# Tuning a minibinder against a DUF503 protein, side chain by side chain

The target was a DUF503 domain-containing protein from Actinomycetota, and the sequence used may be just one domain of it.

Target sequence: MAGGFVAVLVIDAHFPDAGSLKGKRKELSSLKAQLHQRLGCAVAETGHQDLWQRAELTVALTSGSLPALDAAADRVQRWLDERMPQGVRVDRHVVSIEDLWSIDQ

Starting minibinder, 80 residues: QAARRFGRSQARRYVLIFFVAMAAFLEEISREGKNEELLEEFEEIMDEAEDKDVDPEEMDELFEEGIRLFREALRRAERQ

Predicted starting complex, target first:
Amino acid sequence: MAGGFVAVLVIDAHFPDAGSLKGKRKELSSLKAQLHQRLGCAVAETGHQDLWQRAELTVALTSGSLPALDAAADRVQRWLDERMPQGVRVDRHVVSIEDLWSIDQ
Amino acid sequence: QAARRFGRSQARRYVLIFFVAMAAFLEEISREGKNEELLEEFEEIMDEAEDKDVDPEEMDELFEEGIRLFREALRRAERQ
């Protein structure tokens, strides 16, 4: 439990049809809710807040098993690809929970 | 401290990424039927930190509070 792993997916998403920040925020709110509720991810918007047609989201998943963690991250990536056919870039990083602690120190 | 280490323009982003990673761990602990209140508090801090108007001092305060909540959750998990 304390020796688990975290996968962090940094997602660069584009909203080419958004015509306002309000329109983008509505799409993002829906996306964040689905990532959290359907896919079990912790999620936050981490960049591009001022842009109408772009957002950076960061999601995180945990597991004590690296194979299970990779499978879960792959499921998130596939879900994003299906939902955002215009394209999304995902950078995946895996760190141990212990390493998170040491960065704070 | 995060602002000093990473510079102003990058500190907010790194703090938020850290919070998301910590939140994922807290959600895992919460599924075991403990720490739901700590998770709710942590999520409120994350929501506040996502606000674009948060200045660096506020960000440092939110980070320190998030770290305190995370440490408390780890402490409770060790007792289980």

The site combined a stretch of β-sheet with a hydrophobic patch near the target's C-terminus, formed by Ile97, Leu100, Trp101 and Ile103. The target's Lys32, His36 and Glu56 offered polar partners nearby. The binder's helix 2 lay across the sheet and reached the patch, helix 3 touched one strand, and helix 4 rested against target Trp101 and Asp104.

All structures and binding effects described here are computed predictions, not experimental findings. At each step, a script made one or two substitutions in the baseline, the best design up to that point.

## 1. Proline 56 to arginine

Changing binder proline 56 to arginine left predicted binding about the same. Neither side chain made a lasting contact with the target from this spot in helix 4, so the added charge had no evident partner. The baseline kept Pro56.

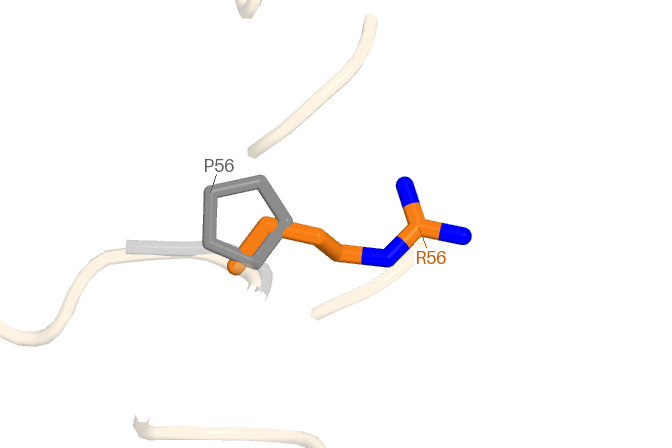
Proline 56 to arginine, with the old side chain in gray and the new one in orange; target residues, blue in these close-ups, are too distant to appear here. Throughout, dashed lines are the polar contacts of just the one model drawn; some don't hold up in repeat predictions, and the text doesn't count them.

## 2. Phenylalanine 18 to leucine

Phenylalanine 18 to leucine, in helix 2, made no appreciable difference to predicted binding. The aromatic ring had touched target Leu100 and Ile103, whereas the smaller leucine reached only Ile103. The ring's contact with Leu100 appeared dispensable, but the baseline was unchanged.

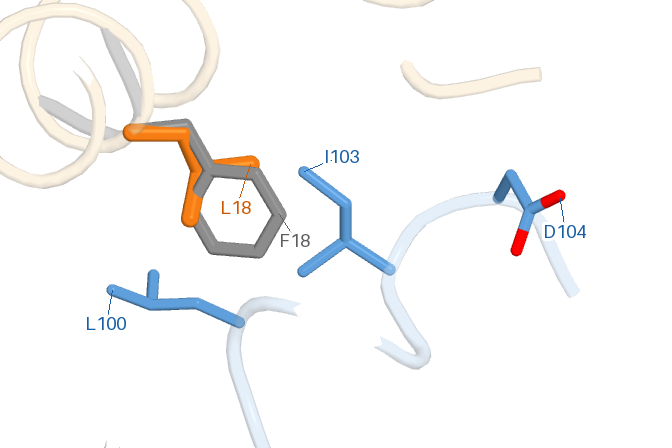
Phenylalanine 18 to leucine, beside target Leu100, Ile103 and Asp104.

## 3. Alanine 77 to tyrosine

Alanine 77 to tyrosine produced a better predicted binder. The alanine in helix 4 had no persistent partner on the target, while tyrosine reached its Met1. An aromatic ring pairs well with methionine's flexible, sulfur-containing side chain, which plausibly explained the gain. Tyr77 joined the baseline.

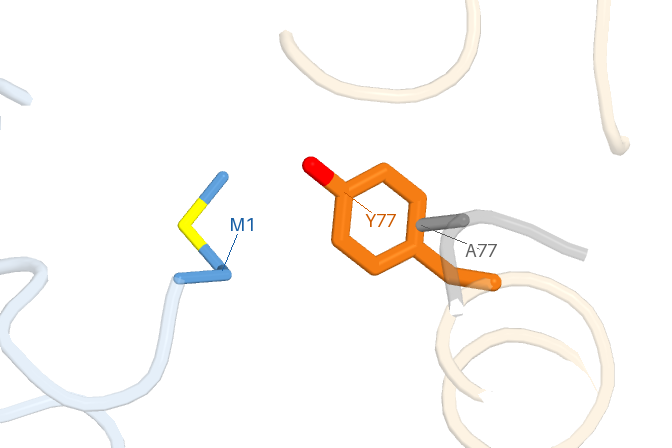
Alanine 77 to tyrosine, with target Met1.

## 4. Alanine 2 to leucine

With alanine 2 changed to leucine, the design was predicted to bind about as well as before. This position in helix 1 formed no stable contact with the target in either version, so the extra hydrophobic bulk apparently went unused. The substitution was not retained.

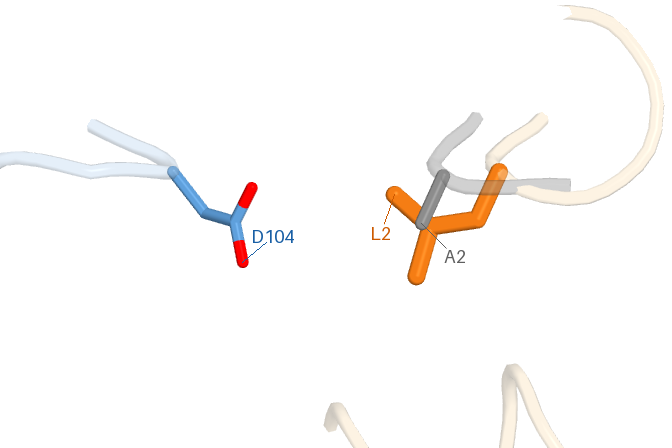
Alanine 2 to leucine, with target Asp104.

## 5. Glutamate 50 to arginine

Glutamate 50 to arginine was predicted to impair binding severely. From helix 3, Glu50 had formed a salt bridge with target Lys32, rested against Ala44 and hydrogen-bonded to the backbone of Glu45.

The variant could not be placed reliably on the target, so its contacts were unknown. Reversing the charge probably turned attraction to Lys32 into repulsion, and arginine's side chain cannot accept a hydrogen bond as a carboxylate does. Glu50 stayed.

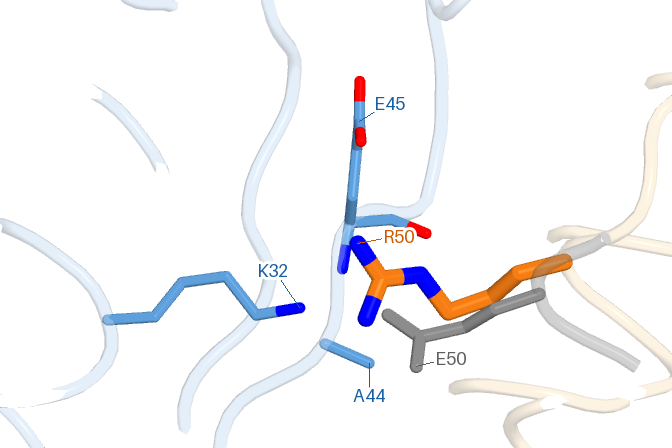
Glutamate 50 to arginine, overlaid on the earlier design's pose, with target Lys32, Ala44 and Glu45.

## 6. Glutamate 50 to valine

Changing glutamate 50 to valine gave a far poorer predicted binder, again with no dependable binding geometry. Valine is neutral and would not repel target Lys32, but its side chain can form neither the salt bridge nor the hydrogen bond. Losing glutamate's interactions therefore seemed sufficient to explain both results, and the baseline stood.

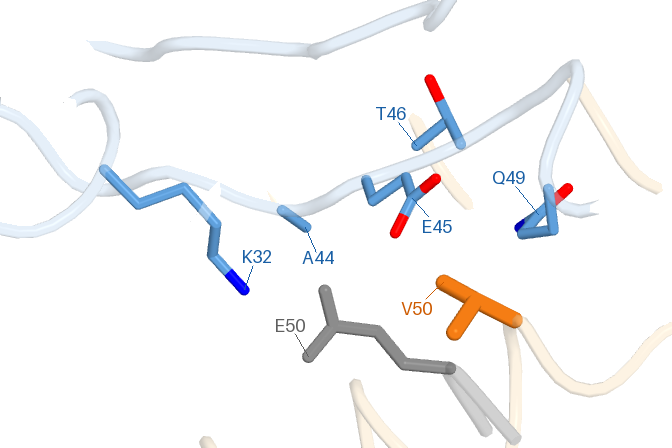
Glutamate 50 to valine, with target Lys32, Ala44, Glu45, Thr46 and Gln49.

## 7. Tyrosine 77 to valine

After tyrosine 77 was changed to valine, the design was predicted to bind more weakly. Like the original alanine, valine failed to maintain contact with target Met1. This supported the idea that the position needed a side chain long enough to span the gap. Tyr77 was kept.

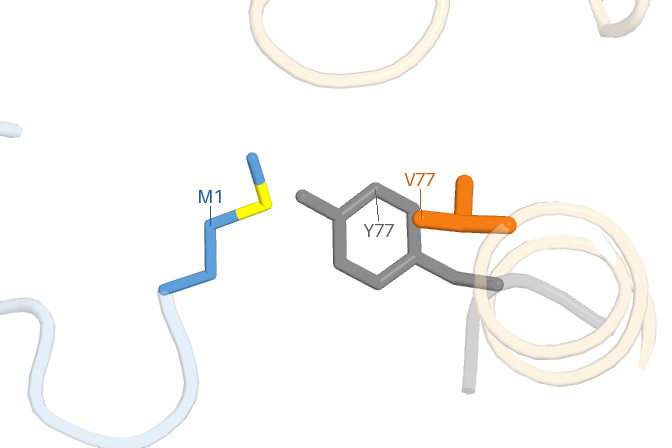
Tyrosine 77 to valine, with target Met1.

## 8. Arginine 5 to serine and valine 20 to tryptophan

Together, arginine 5 to serine and valine 20 to tryptophan were predicted to impair binding greatly. Arg5, in helix 1, had no regular contact with the target. Val20, in helix 2, had nestled against target Ala42, Val43 and Ala44 on one strand and Thr58, Val59 and Ala60 on another.

The variant yielded no trustworthy complex and was discarded. A bulky indole in that close fit was the likelier cause, although neither substitution was tested alone.

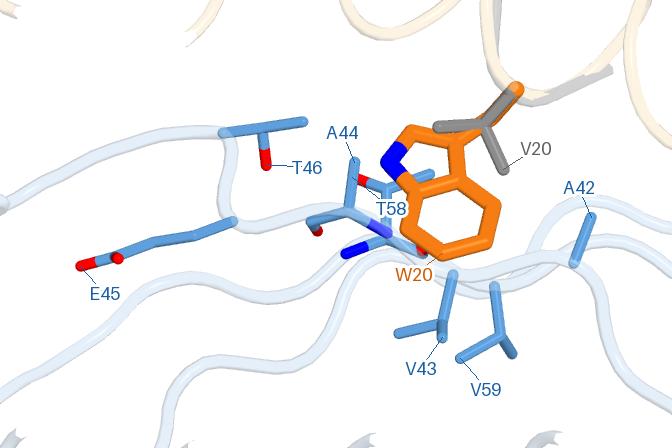
Valine 20 to tryptophan, overlaid on the earlier design's pose, with target Ala42 through Thr46, Thr58 and Val59.

## 9. Valine 20 to isoleucine and phenylalanine 70 to tyrosine

Pairing valine 20 to isoleucine with phenylalanine 70 to tyrosine made a much poorer predicted binder. Both additions were small: an extra carbon where Val20 met the sheet, and a hydroxyl where Phe70, in helix 4, met target Trp101. Even so, the binder's placement became uncertain. This step alone could not separate the two effects, and neither change was kept.

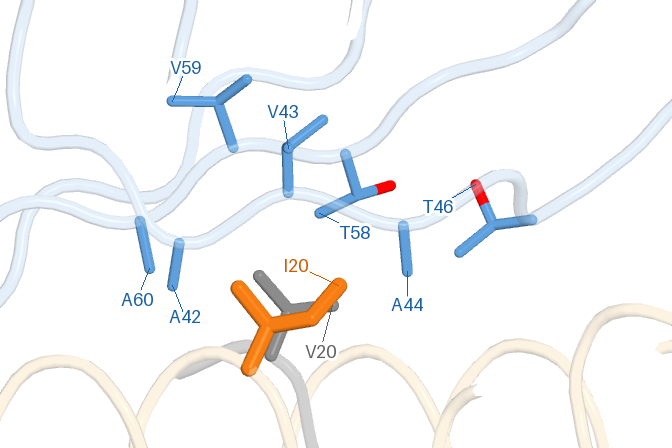
Valine 20 to isoleucine, with target Ala42 through Ala44, Thr46 and Thr58 through Ala60.

## 10. Phenylalanine 70 to tyrosine

On its own, phenylalanine 70 to tyrosine was predicted to impair binding. The ring still lay against target Trp101, but elsewhere binder Phe25 lost a contact with target Met1. Accommodating the hydroxyl may have shifted the surrounding packing.

The loss was milder than in step 9, suggesting that Ile20 had added damage of its own and that the sheet left little spare room. The baseline retained Phe70.

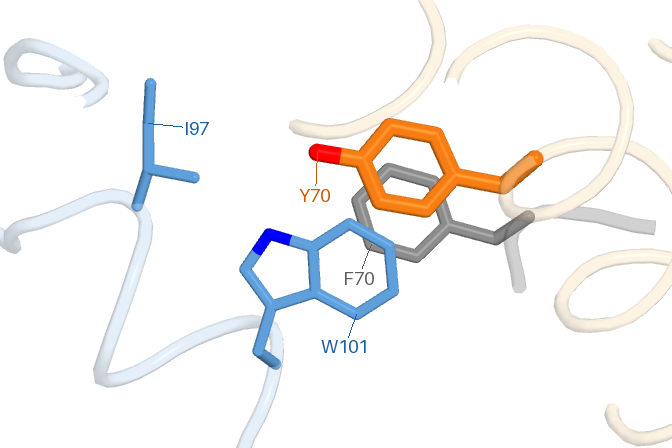
Phenylalanine 70 to tyrosine, with target Ile97 and Trp101.

## 11. Arginine 13 to leucine

The design carrying arginine 13 to leucine was predicted to bind far more weakly. Arg13, in helix 2, had leaned against target Glu56 and formed a salt bridge with it. Leucine has neither the charge nor the reach for that pairing, which probably explained why no convincing bound arrangement emerged. Arg13 remained.

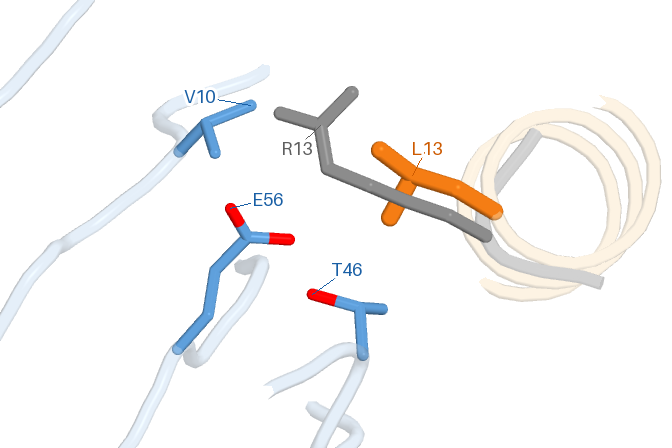
Arginine 13 to leucine, overlaid on the earlier design's pose, with target Val10, Thr46 and Glu56.

## 12. Alanine 24 to glutamate

Alanine 24 to glutamate resulted in a far poorer predicted binder. The alanine's methyl group had sat against target Ala60 and Leu61, where helix 2 ran close to the sheet. The variant had no reliable placement, but glutamate would presumably both crowd this spot and bury an unpaired charge. The substitution was dropped.

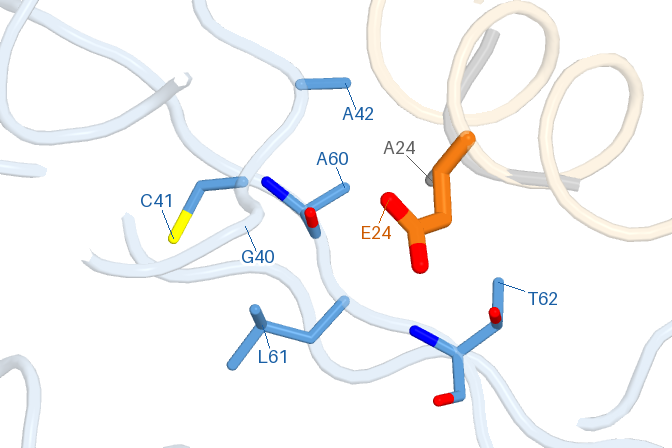
Alanine 24 to glutamate, overlaid on the earlier design's pose, with target Gly40 through Ala42 and Ala60 through Thr62.

## 13. Aspartate 51 to asparagine

Aspartate 51 to asparagine was predicted to improve binding. It removed a negative charge next to Glu50 in helix 3 while preserving the side chain's approximate shape. Neither residue consistently touched the target, so the contacts did not explain the gain. Asn51 entered the baseline.

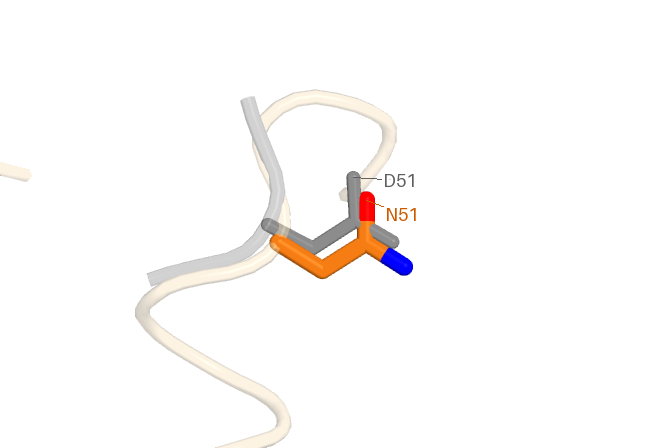
Aspartate 51 to asparagine, with no target residue near enough to show.

## 14. Alanine 2 to leucine and lysine 52 to glycine

With alanine 2 changed to leucine and lysine 52 to glycine, the design was predicted to bind more tightly. Neither position engaged the target before or after, although binder Phe70 gained a contact with target Leu100.

Position 52 lay in a loop, where glycine's backbone freedom might have let the helices settle differently. Leu2 had made no difference in step 4, but that was on an older baseline, and Gly52 was never tested alone. Both were carried forward.

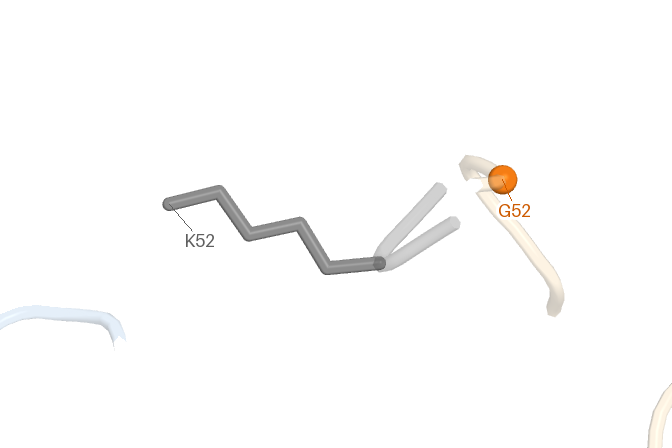
Lysine 52 to glycine, with the old binder overlaid on the new pose and no target residue close enough to draw.

## 15. Glutamate 50 to arginine

Glutamate 50 to arginine, applied to the updated baseline, again gave a far poorer predicted binder. Glu50 had still been holding target Lys32, Ala44 and the Glu45 backbone, and without it the complex could not be modelled with confidence. The changes at neighboring positions 51 and 52 had apparently not reduced that dependence. Glu50 was retained.

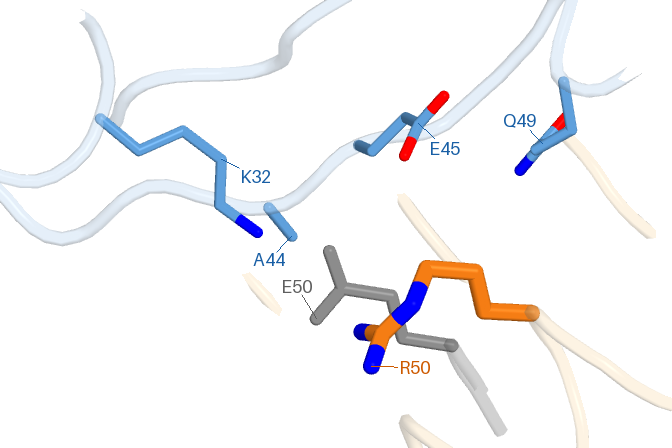
Glutamate 50 to arginine, with target Lys32, Ala44, Glu45 and Gln49.

## 16. Phenylalanine 18 to leucine and glutamate 43 to leucine

Combining phenylalanine 18 to leucine with glutamate 43 to leucine yielded a better predicted binder. As in step 2, Leu18 kept target Ile103 and gave up Leu100. Binder position 43, in helix 3, had no lasting target contact in either form, and binder Glu28 lost its contact with target Thr62.

These losses offered no explanation for the improvement. Leu18 alone had been neutral earlier, so Leu43 or the combination may have helped, perhaps through packing within the binder. Both joined the baseline.

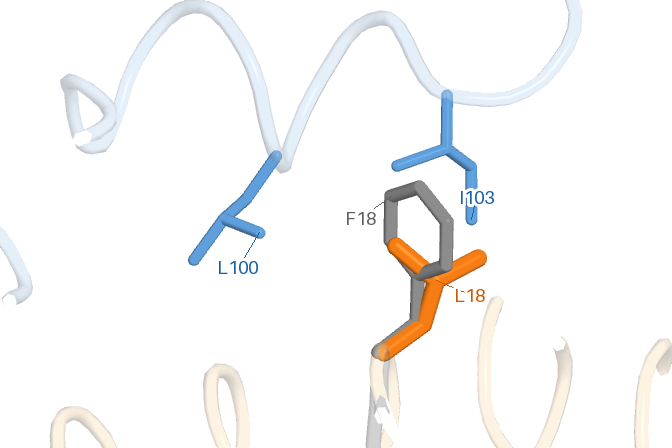
Phenylalanine 18 to leucine, with target Leu100 and Ile103.

## 17. Isoleucine 17 to arginine and glutamate 27 to leucine

Isoleucine 17 to arginine and glutamate 27 to leucine, both in helix 2, were together predicted to impair binding. Arg17 preserved isoleucine's contacts with target Thr46 and Thr58, reached Val10 and formed a salt bridge with Glu56. Binder Glu28 also regained target Thr62. However, Glu27's hydrogen bond to target His36 disappeared, and Leu27 only grazed target Ala42.

The lost hydrogen bond may have outweighed the additions, or Arg17 may have competed with binder Arg13 for the same glutamate. Added contacts did not guarantee a better prediction, and neither substitution was kept.

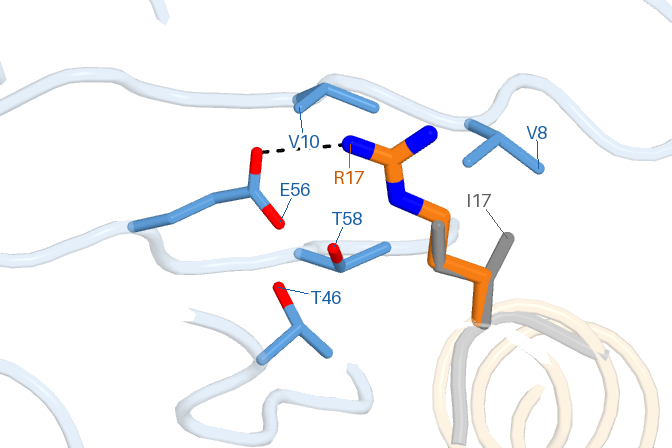
Isoleucine 17 to arginine, with target Val8, Val10, Thr46, Glu56 and Thr58.

## 18. Phenylalanine 25 to valine

Changing phenylalanine 25 to valine gave a design predicted to bind more tightly. From helix 2, valine still touched target Ile97. Elsewhere, binder Glu28 picked up target Thr62, while binder Tyr77 lost a contact with target Ala2. The smaller hydrophobic side chain may have let the helix sit more comfortably against the target. Val25 became part of the baseline.

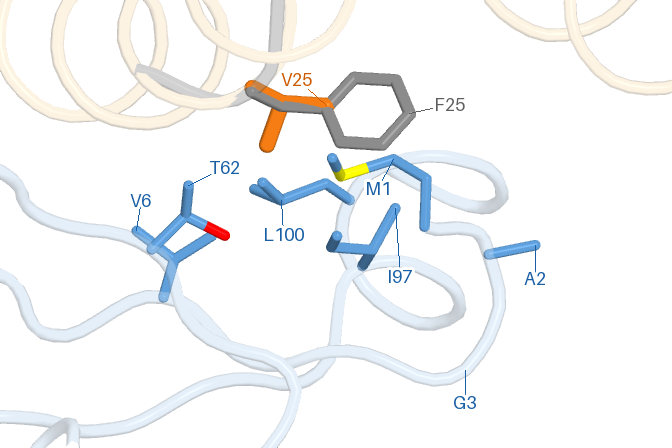
Phenylalanine 25 to valine, among target residues including Met1, Ala2, Val6, Thr62, Ile97 and Leu100.

## 19. Leucine 74 to isoleucine

Leucine 74 to isoleucine left predicted binding essentially unchanged. This helix 4 position stayed against target Trp101 and exchanged a contact with Ile97 for one with Met1. The two hydrophobic partners seemed an even trade, and the baseline kept Leu74.

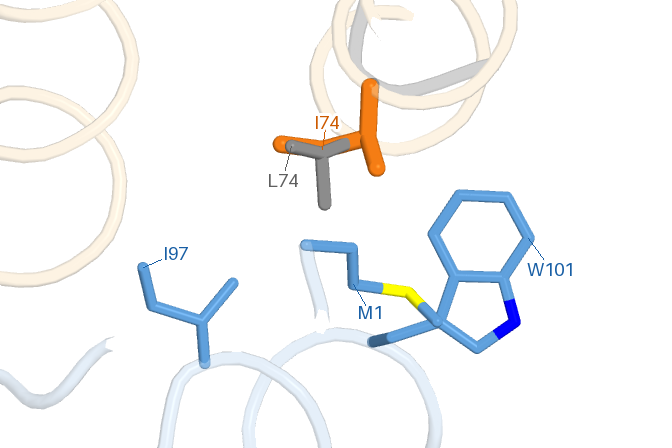
Leucine 74 to isoleucine, with target Met1, Ile97 and Trp101.

## The resulting design

The best design came from step 18. It was a far better predicted binder than the starting sequence, and its interface was modelled with confidence.

Final sequence: QLARRFGRSQARRYVLILFVAMAAVLEEISREGKNEELLEEFLEIMDEAENGDVDPEEMDELFEEGIRLFREALRRYERQ

It differed from the start at Leu2, Leu18, Val25, Leu43, Asn51, Gly52 and Tyr77. Of these, only Leu18, Val25 and Tyr77 touched the target.

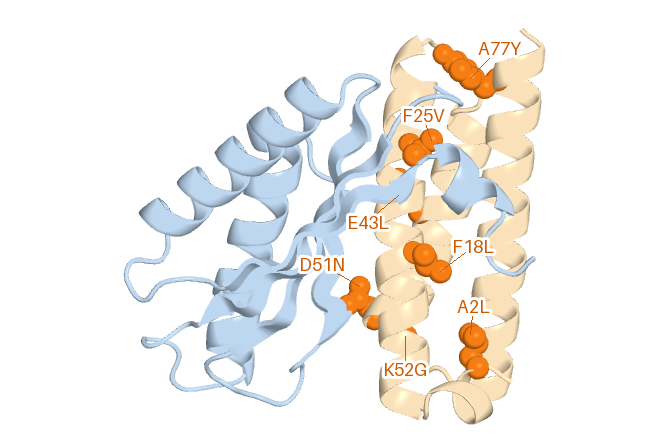
The whole final complex, with the target in pale blue, the binder in pale orange and the side chains that differ from the start as orange spheres.

## What this target wants from a binder

Against the sheet, the predictions favor compact hydrophobic side chains: binder Val20 and Ala24, accompanied by Leu16 and Ile17. Glutamate at 24 was strongly disfavored. So were both variants with a larger residue at 20, although each carried a second substitution.

Around that center, they favor matched polar partners, above all binder Glu50 for target Lys32 and the Glu45 backbone, and binder Arg13 for target Glu56. Binder Glu27, paired with target His36, may also be worth keeping, though its role was never isolated.

Along the target's C-terminal patch, the favored surface is mostly nonpolar, made of binder Leu18, Ala21, Val25, Ile67, Phe70 and Leu74, with Arg71 hydrogen-bonding to the target's backbone. The preferred size depends on the spot. Valine outperformed phenylalanine at 25, whereas tyrosine at 77 reached target Met1 and outperformed both alanine and valine.

Changes outside the interface, such as Asn51, can also improve predicted binding. Within it, the predictions argue against crowding the sheet, removing or reversing the charge at 50, replacing Arg13 with a hydrophobic residue, adding a hydroxyl to Phe70 or shortening Tyr77.